User: The target is dipicolinate synthase subunit A from Bacillota.

Target sequence: MSSLLSGTKIAVLGGDDRELILISELVKRGAILKVAGFPSSKLCDGASAVNSVEDACREAKVVILPLPGTSLEGIIRAVYAEGELKLSEKAIDVLAENALVIIGSARPFLREWVGRYKLRLLEIAEMNDIAIMNSIPTAEGAIQIAMEESKITIHGSRSLIVGFGRIAITLARTLKALGSDVTVVARDEGQMARAYEMGCKRAGYSELAEAIRHSDFVFNTVPSMVINRNVLKKAQSEALIIDLATQPGGTDFEAANEYGFKAILAPGLPGKVAPISAGKILAEVVPRLIIKELAKMGQNLVLE

Starting minibinder: SIPPYREVAREYRKLGYLPAYYIYPGRNDDVLDARGRPLDIVFVRFRNDRGDTESVEALTTPDDFF

Predicted starting complex, target first:
Amino acid sequence: MSSLLSGTKIAVLGGDDRELILISELVKRGAILKVAGFPSSKLCDGASAVNSVEDACREAKVVILPLPGTSLEGIIRAVYAEGELKLSEKAIDVLAENALVIIGSARPFLREWVGRYKLRLLEIAEMNDIAIMNSIPTAEGAIQIAMEESKITIHGSRSLIVGFGRIAITLARTLKALGSDVTVVARDEGQMARAYEMGCKRAGYSELAEAIRHSDFVFNTVPSMVINRNVLKKAQSEALIIDLATQPGGTDFEAANEYGFKAILAPGLPGKVAPISAGKILAEVVPRLIIKELAKMGQNLVLE
Amino acid sequence: SIPPYREVAREYRKLGYLPAYYIYPGRNDDVLDARGRPLDIVFVRFRNDRGDTESVEALTTPDDFF
Repeated sequence: MSSLLSGTKIAVLGGDDRELILISELVKRGAILKVAGFPSSKLCDGASAVNSVEDACREAKVVILPLPGTSLEGIIRAVYAEGELKLSEKAIDVLAENALVIIGSARPFLREWVGRYKLRLLEIAEMNDIAIMNSIPTAEGAIQIAMEESKITIHGSRSLIVGFGRIAITLARTLKALGSDVTVVARDEGQMARAYEMGCKRAGYSELAEAIRHSDFVFNTVPSMVINRNVLKKAQSEALIIDLATQPGGTDFEAANEYGFKAILAPGLPGKVAPISAGKILAEVVPRLIIKELAKMGQNLVLE
Repeated sequence: SIPPYREVAREYRKLGYLPAYYIYPGRNDDVLDARGRPLDIVFVRFRNDRGDTESVEALTTPDDFF
């Protein structure tokens, strides 16, 4: 069986059950996989478990890190690893020439290493197809949390969504379908118009404190501090705050705790709520991106 | 005493549980680590592949990676 990735050495570093589905698809396409952060019992035939990030990366043309990326110090999210899995400069150094690094979002240290070793970097968390498709399990997970942590129905509730990007649009549609009275806080006039078209109430950020006043559920999607102390002072004490943004979120959790709010930080929901569905999203998108990027490298080398 | 988040996460992983989300309680506790950095007390909701849920208190630092 011929394959577009036949013989391509790929490293996978850490992750969760989503990566297992991606690994299987890459093997099916003929790639040679070395995987750090999973026991061999979890891996399909054709994928090799290795004990270090350096061994996984040795001569790899592609290295794949998880959508959550790394900590500031390089710690990789690896739910099945026995110990700490940490990205090292040596792991980057041993990659094949002109290797492709795929990660959700890179920290400054990794950008520096990629530049130093003249590698290619794809940050996929903000790509529209990934972000829009991942908004589905994110919205479902957010509502699951709301149902589990509240004693009222979504139906007939007042929901505030802060931000109106790709996650917030899917969340607004889903909440509306469940019968919630949805208000969207946005800055952009086009986002405001879309919210109106979807049957949502609208508010600007200057109106956030008034918009939160009667909300039963507050969903934050903005990765900057917008649900601050002054905004929280206006919220009803029964409000449930669910922050979907990346750590540290956009909620003043210290103030929320002081005021007695139930405030929840829930980043990375796709892999936690629906790892099979989220894994299929990776398996659809990531191999296509790899093939596209490797084709560019071949074209560039030929033209020189 | 309330254990560190990384220790709690490791022990629950051995039992097939992964962290789902983090609830900040309605009270604040000014607990410091050995270096004088503030710690938060959070309730971590853990889930396994059957949907069983466990809730555990843990101490977190700003350096903890969720």

Model: All structures and binding effects here come from computation, not measurement.

User: Which is predicted to bind more tightly, the starting binder or a mutant with glutamine in place of Pro25?

Model: The mutant, by far, and it becomes the current lead. Proline, in the binder's first strand, only grazes target Asn257, whereas glutamine hydrogen-bonds to it through the backbone, perhaps because that backbone is freed from proline's ring. Binder Arg27 also gains a salt bridge to target Glu254.

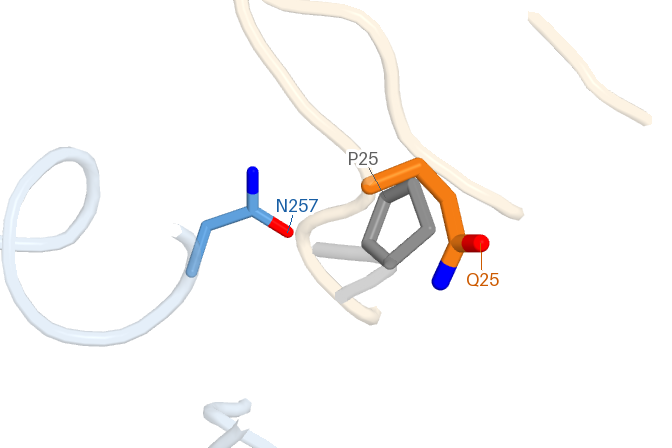
Glutamine in place of Pro25 near target Asn257, with the old side chain gray, the new one orange and target residues blue. These views use one predicted model apiece and draw its polar contacts as dashes; the text goes by what most predictions agree on, which may be fewer bonds.

User: Is binding diminished with leucine in place of Ile23, methionine in place of Arg35, glutamine in place of Asp63 and glutamate in place of Phe66?

Model: Yes, predicted binding is greatly diminished. Leucine contacts more of the target, and glutamate pairs with target Arg107, but the binder loses its terminal ring and Arg35's salt bridge to target Glu73. No single mutation can be blamed.

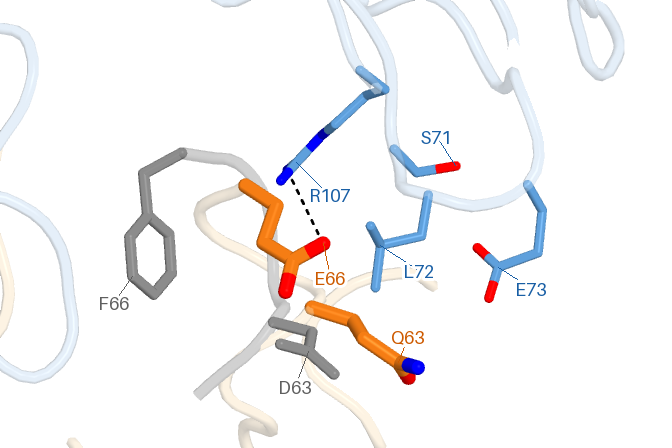
Glutamate in place of Phe66 and glutamine in place of Asp63, with the old binder overlaid on the new pose, near target Glu73 and Arg107.

User: With methionine in place of Arg47 and serine in place of Phe65, is binding tightened or loosened?

Model: Loosened, by the look of the prediction. Uncharged methionine cannot keep the second strand's salt bridge to target Glu148, and binder Tyr21 loses its hydrogen bond there too. Binder position 65 makes only light contact either way.

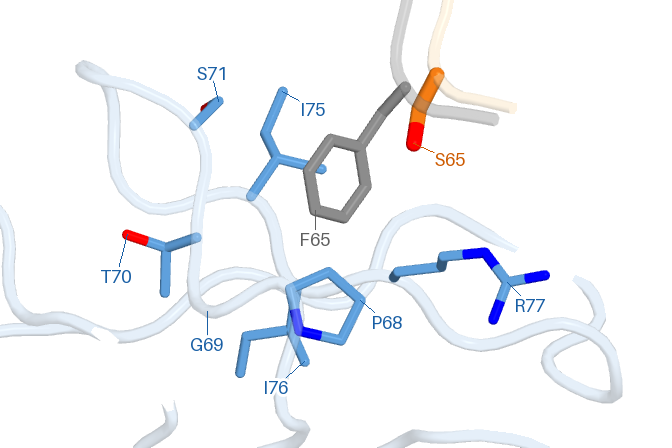
Serine in place of Phe65, near target Pro68, Thr70, Ser71 and Arg77.

User: Is a mutant with alanine in place of Asn28 and proline in place of Glu57 predicted to improve on the current lead?

Model: Yes, and both mutations carry forward. Neither the loop position nor the third-strand position steadily contacts the target, before or after. The benefit may be indirect, as binder Tyr24 now rests against target Glu254 and Asn257.

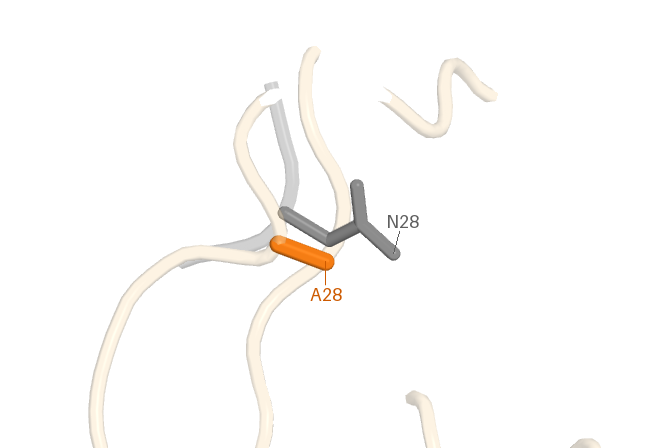
Alanine in place of Asn28, with no target residue close enough to draw.

User: What is the impact of isoleucine in place of Ala20, valine in place of Ile23, isoleucine in place of Tyr24 and leucine in place of Phe65?

Model: Modelled binding strength drops sharply. The shorter valine only brushes target Ile264, and Ile24 loses tyrosine's contacts with target Glu254 and Asn257. Binder Ile20 meets target Lys272 and Leu65 shifts to target Thr70 and Arg77, apparently without compensating.

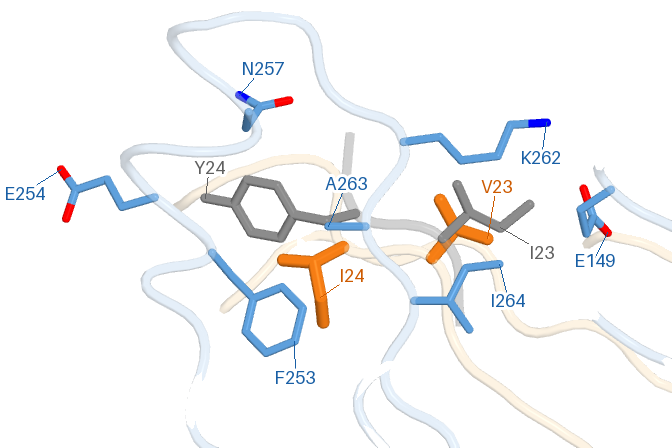
Isoleucine in place of Tyr24 and valine in place of Ile23, near target Phe253, Glu254, Asn257 and Ile264.

User: Which should bind more tightly, the current lead or a mutant with lysine in place of Tyr21?

Model: The lead, by a wide predicted margin. This first-strand tyrosine lies against target Ile145, Ile264 and Ala266 and hydrogen-bonds to Glu148 and Glu149. Lysine's charge suits those glutamates but probably cannot replace the ring. The mutant cannot be placed reliably, so its contacts are unknown.

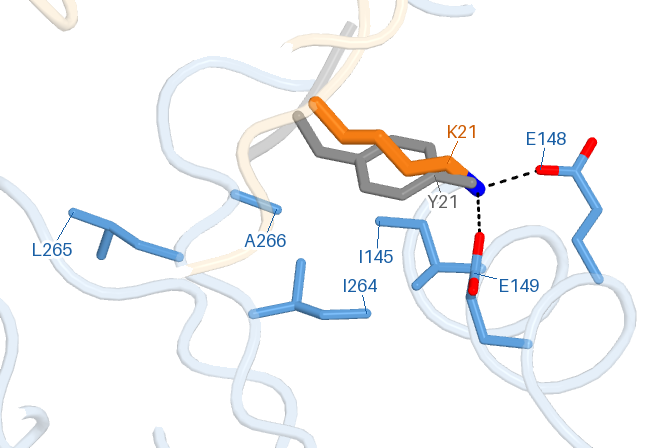
Lysine in place of Tyr21, with target Ile145, Glu148, Glu149 and Ile264.

User: Is binding diminished with proline in place of Asp29, aspartate in place of Val31, valine in place of Thr60 and serine in place of Thr61?

Model: No, computed binding is enhanced, and all four join the lead. Binder Ser61 makes a backbone hydrogen bond to target Gln247, which Thr61 only skimmed. Val60 grazes the same residue, while positions 29 and 31 still lack steady contact. Binder Ala20 gains a backbone bond to target Lys272, and binder Arg35 meets target Leu72. The credit cannot be divided.

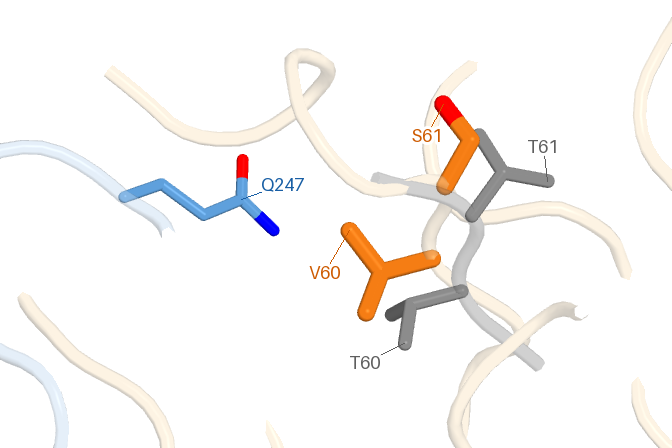
Serine in place of Thr61 and valine in place of Thr60, beside target Gln247.

User: Does binding tighten or loosen with valine in place of Gln25, arginine in place of Phe43, lysine in place of Arg47 and aspartate in place of Pro62?

Model: It is predicted to loosen. Lysine keeps the salt bridge to target Glu148 but loses arginine's hydrogen bond to Gln144. Binder positions 25 and 62 lose backbone bonds to target Asn257 and Gln247, respectively, while 43 remains without steady contact.

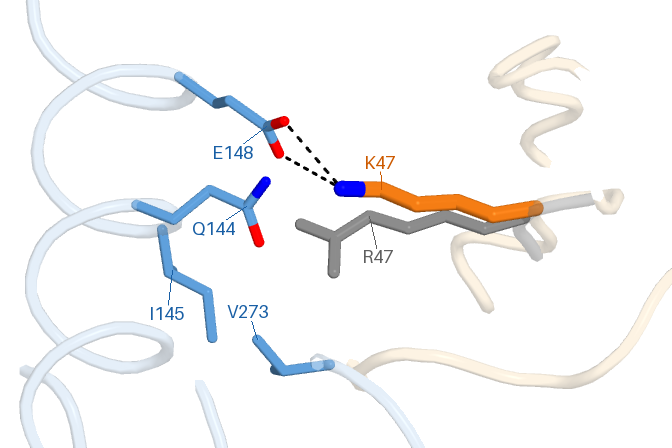
Lysine in place of Arg47, near target Gln144 and Glu148.

User: Would glycine in place of Ala20 and aspartate in place of Arg35 improve on the current lead?

Model: No, the prediction is a step backward. Glycine keeps the backbone bond to target Lys272, but aspartate loses arginine's contact with target Leu72. That loss or a more flexible strand could be responsible.

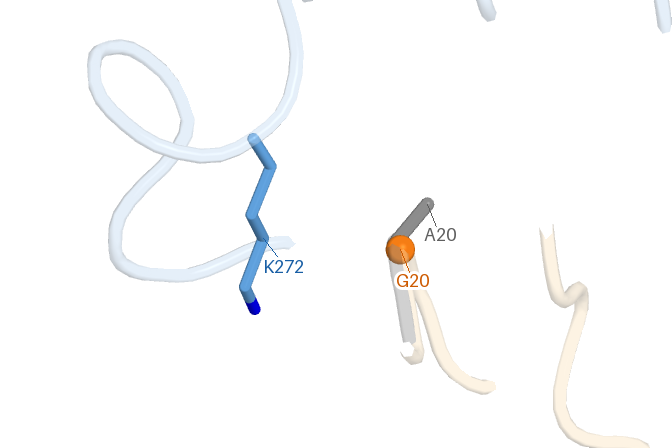
Glycine in place of Ala20, beside target Lys272.

User: How does leucine in place of Val60 affect binding strength?

Model: Predicted strength decreases. Both side chains only brush target Gln247 from the third strand, but neighboring binder Ser61 loses its bond to that residue. The extra bulk may displace the binder's tail, where Phe65 picks up new contacts.

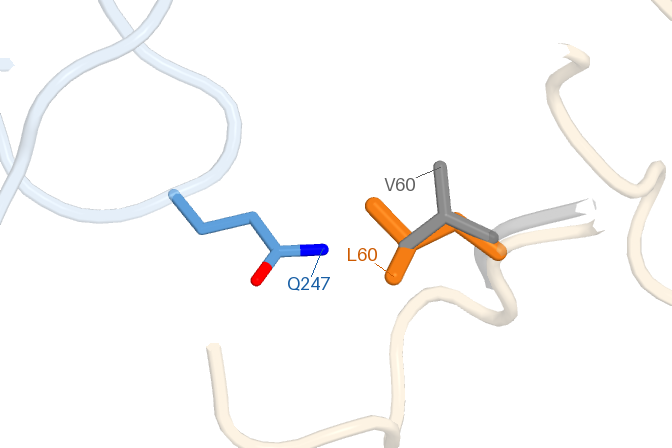
Leucine in place of Val60, beside target Gln247.

User: Compare the current lead with a mutant carrying tyrosine in place of Phe66. Which is expected to bind more tightly?

Model: The lead. Its terminal phenylalanine nestles against target Pro68 and Arg77, with a backbone bond to the latter. Tyrosine moves to target Gln247, Leu265 and Pro267 and loses that bond, suggesting the added hydroxyl suits the original site less well.

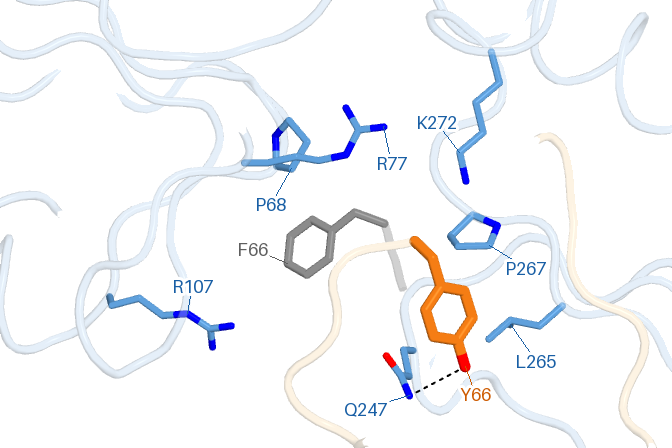
Tyrosine in place of Phe66, near target Pro68, Arg77, Gln247, Leu265 and Pro267.

User: Is binding diminished with leucine in place of Arg6, histidine in place of Tyr24, alanine in place of Arg47 and isoleucine in place of Pro62?

Model: Yes, severely, in the prediction. The binder's helix loses Arg6's salt bridge to target Glu84, alanine reaches neither target Gln144 nor Glu148, and histidine gives up target Glu254 and Asn257. Isoleucine trades a backbone bond to target Gln247 for nonpolar contacts. Any of these could contribute.

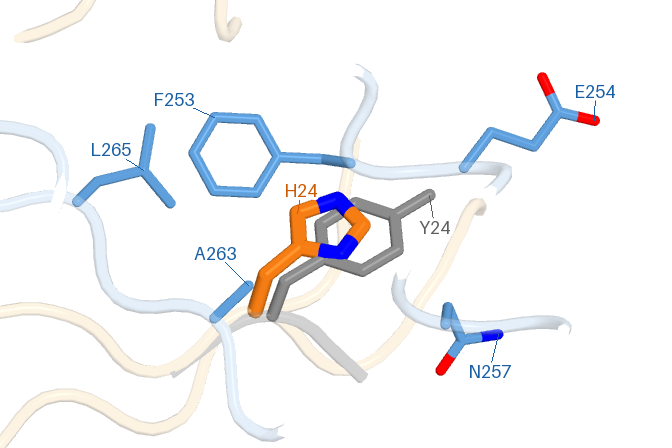
Histidine in place of Tyr24, near target Phe253, Glu254 and Asn257.

User: With alanine in place of Asp63, is binding tightened or loosened?

Model: Greatly loosened, as modelled. This tail aspartate sits near the like-charged target Glu73, but also hydrogen-bonds to the backbone of target Leu72. Alanine makes no steady contact, so the bond seems to outweigh any repulsion.

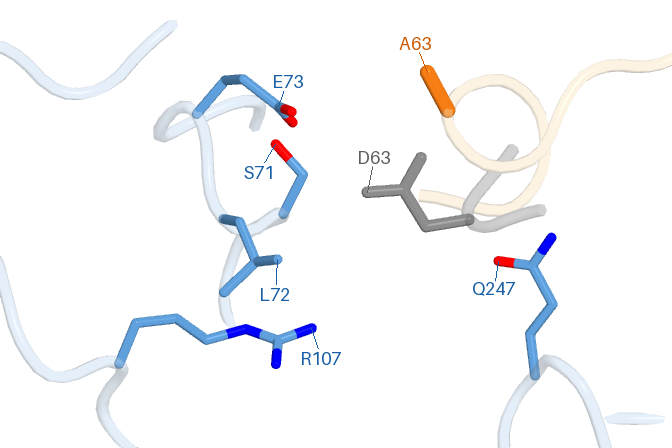
Alanine in place of Asp63, near target Leu72 and Glu73.

User: Is aspartate in place of Pro62, alone, predicted to be an improvement?

Model: No, a step backward. The backbone bond to target Gln247 fades to a glancing contact. Isoleucine also lost that bond, so proline's rigidity may hold the binder's tail in position.

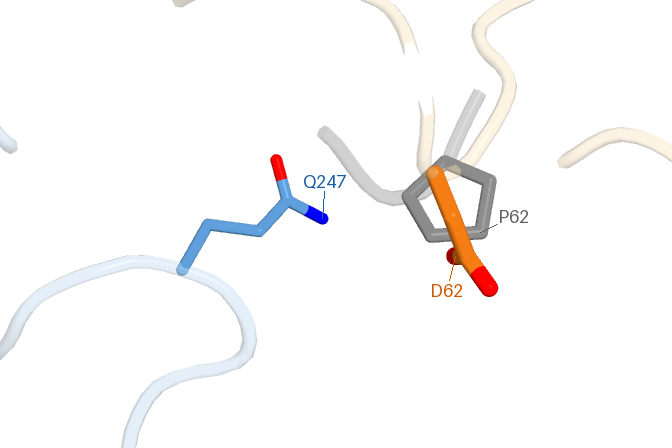
Aspartate in place of Pro62, beside target Gln247.

User: Identify the impact of leucine in place of both Ala20 and Asp64.

Model: Computed binding strength falls steeply. Binder positions 20 and 64 exchange backbone hydrogen bonds, to target Lys272 and Gln247 respectively, for packing contacts. Binder Arg47's salt bridge and Asp63's hydrogen bond also disappear. Added nonpolar contact seems a poor substitute.

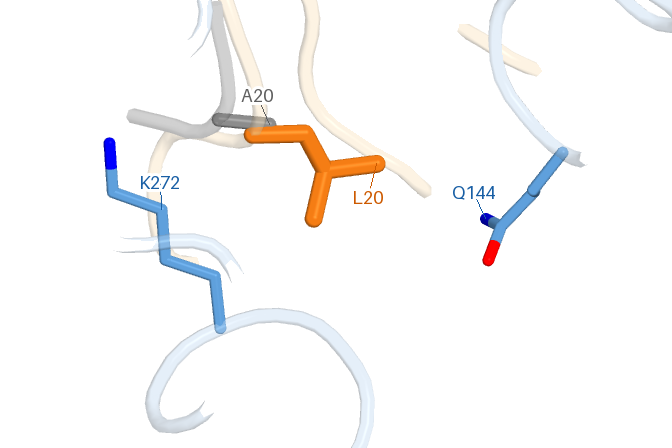
Leucine in place of Ala20, near target Gln144 and Lys272.

User: Which is predicted to bind more tightly, the current lead or a mutant with arginine in place of Gln25 and tyrosine in place of Phe66?

Model: The lead, by far. Arginine loses the backbone bond to target Asn257, as valine did, so merely avoiding proline does not secure it. Tyrosine keeps its bond to target Arg77 this time, yet the setback exceeds that of tyrosine alone, suggesting arginine adds a cost.

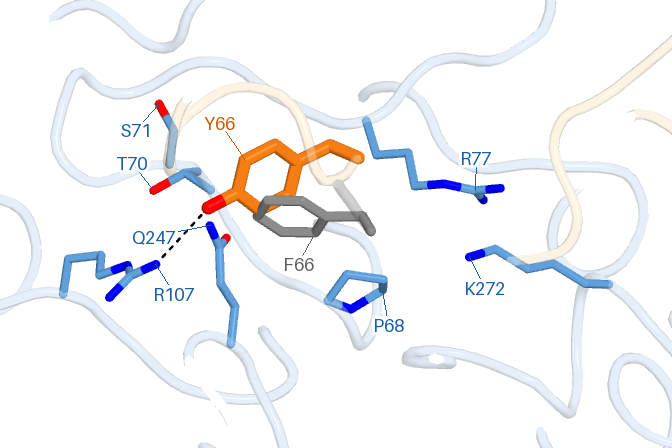
Tyrosine in place of Phe66, near target Thr70, Ser71 and Arg77.

User: Which design comes out best overall?

Model: The one with glutamine in place of Pro25, alanine in place of Asn28, proline in place of Asp29 and Glu57, aspartate in place of Val31, valine in place of Thr60 and serine in place of Thr61. It is predicted to bind far better than the start, with a confidently modelled interface.

Final sequence: SIPPYREVAREYRKLGYLPAYYIYQGRAPDDLDARGRPLDIVFVRFRNDRGDTESVPALVSPDDFF

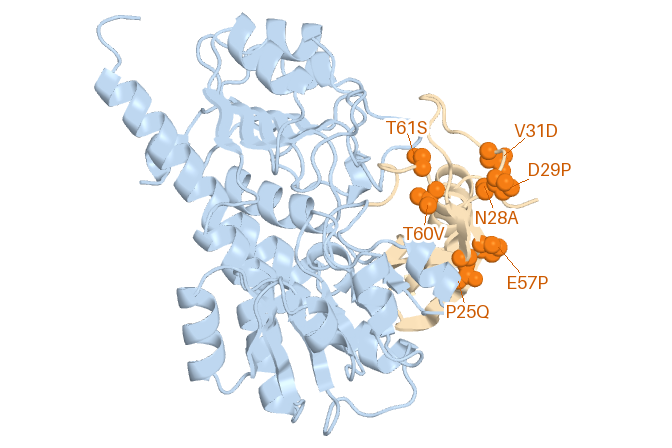
The final complex, with the target pale blue, the binder pale orange and side chains that differ from the start as orange spheres.

User: What does this target want from a binder?

Model: The predictions favor a strand whose Tyr22 and Tyr24 pair backbone to backbone with target Leu265 and Ala263. Along it, single mutations support Tyr21, offering a ring and a hydroxyl, and polar Gln25. Combined mutants suggest keeping the binder's Ala20 small, Ile23 bulky and Tyr24 a large aromatic, with Arg47 facing target Glu148 and Gln144.

In the binder's tail, they favor backbone bonds to target Gln247, with compact Val60, rigid Pro62, hydrogen-bonding Asp63 and nonpolar, aromatic Phe66. They disfavor enlarging positions 60 or 66, trading hydrogen bonds for nonpolar bulk, and choosing residues by nearby charge alone.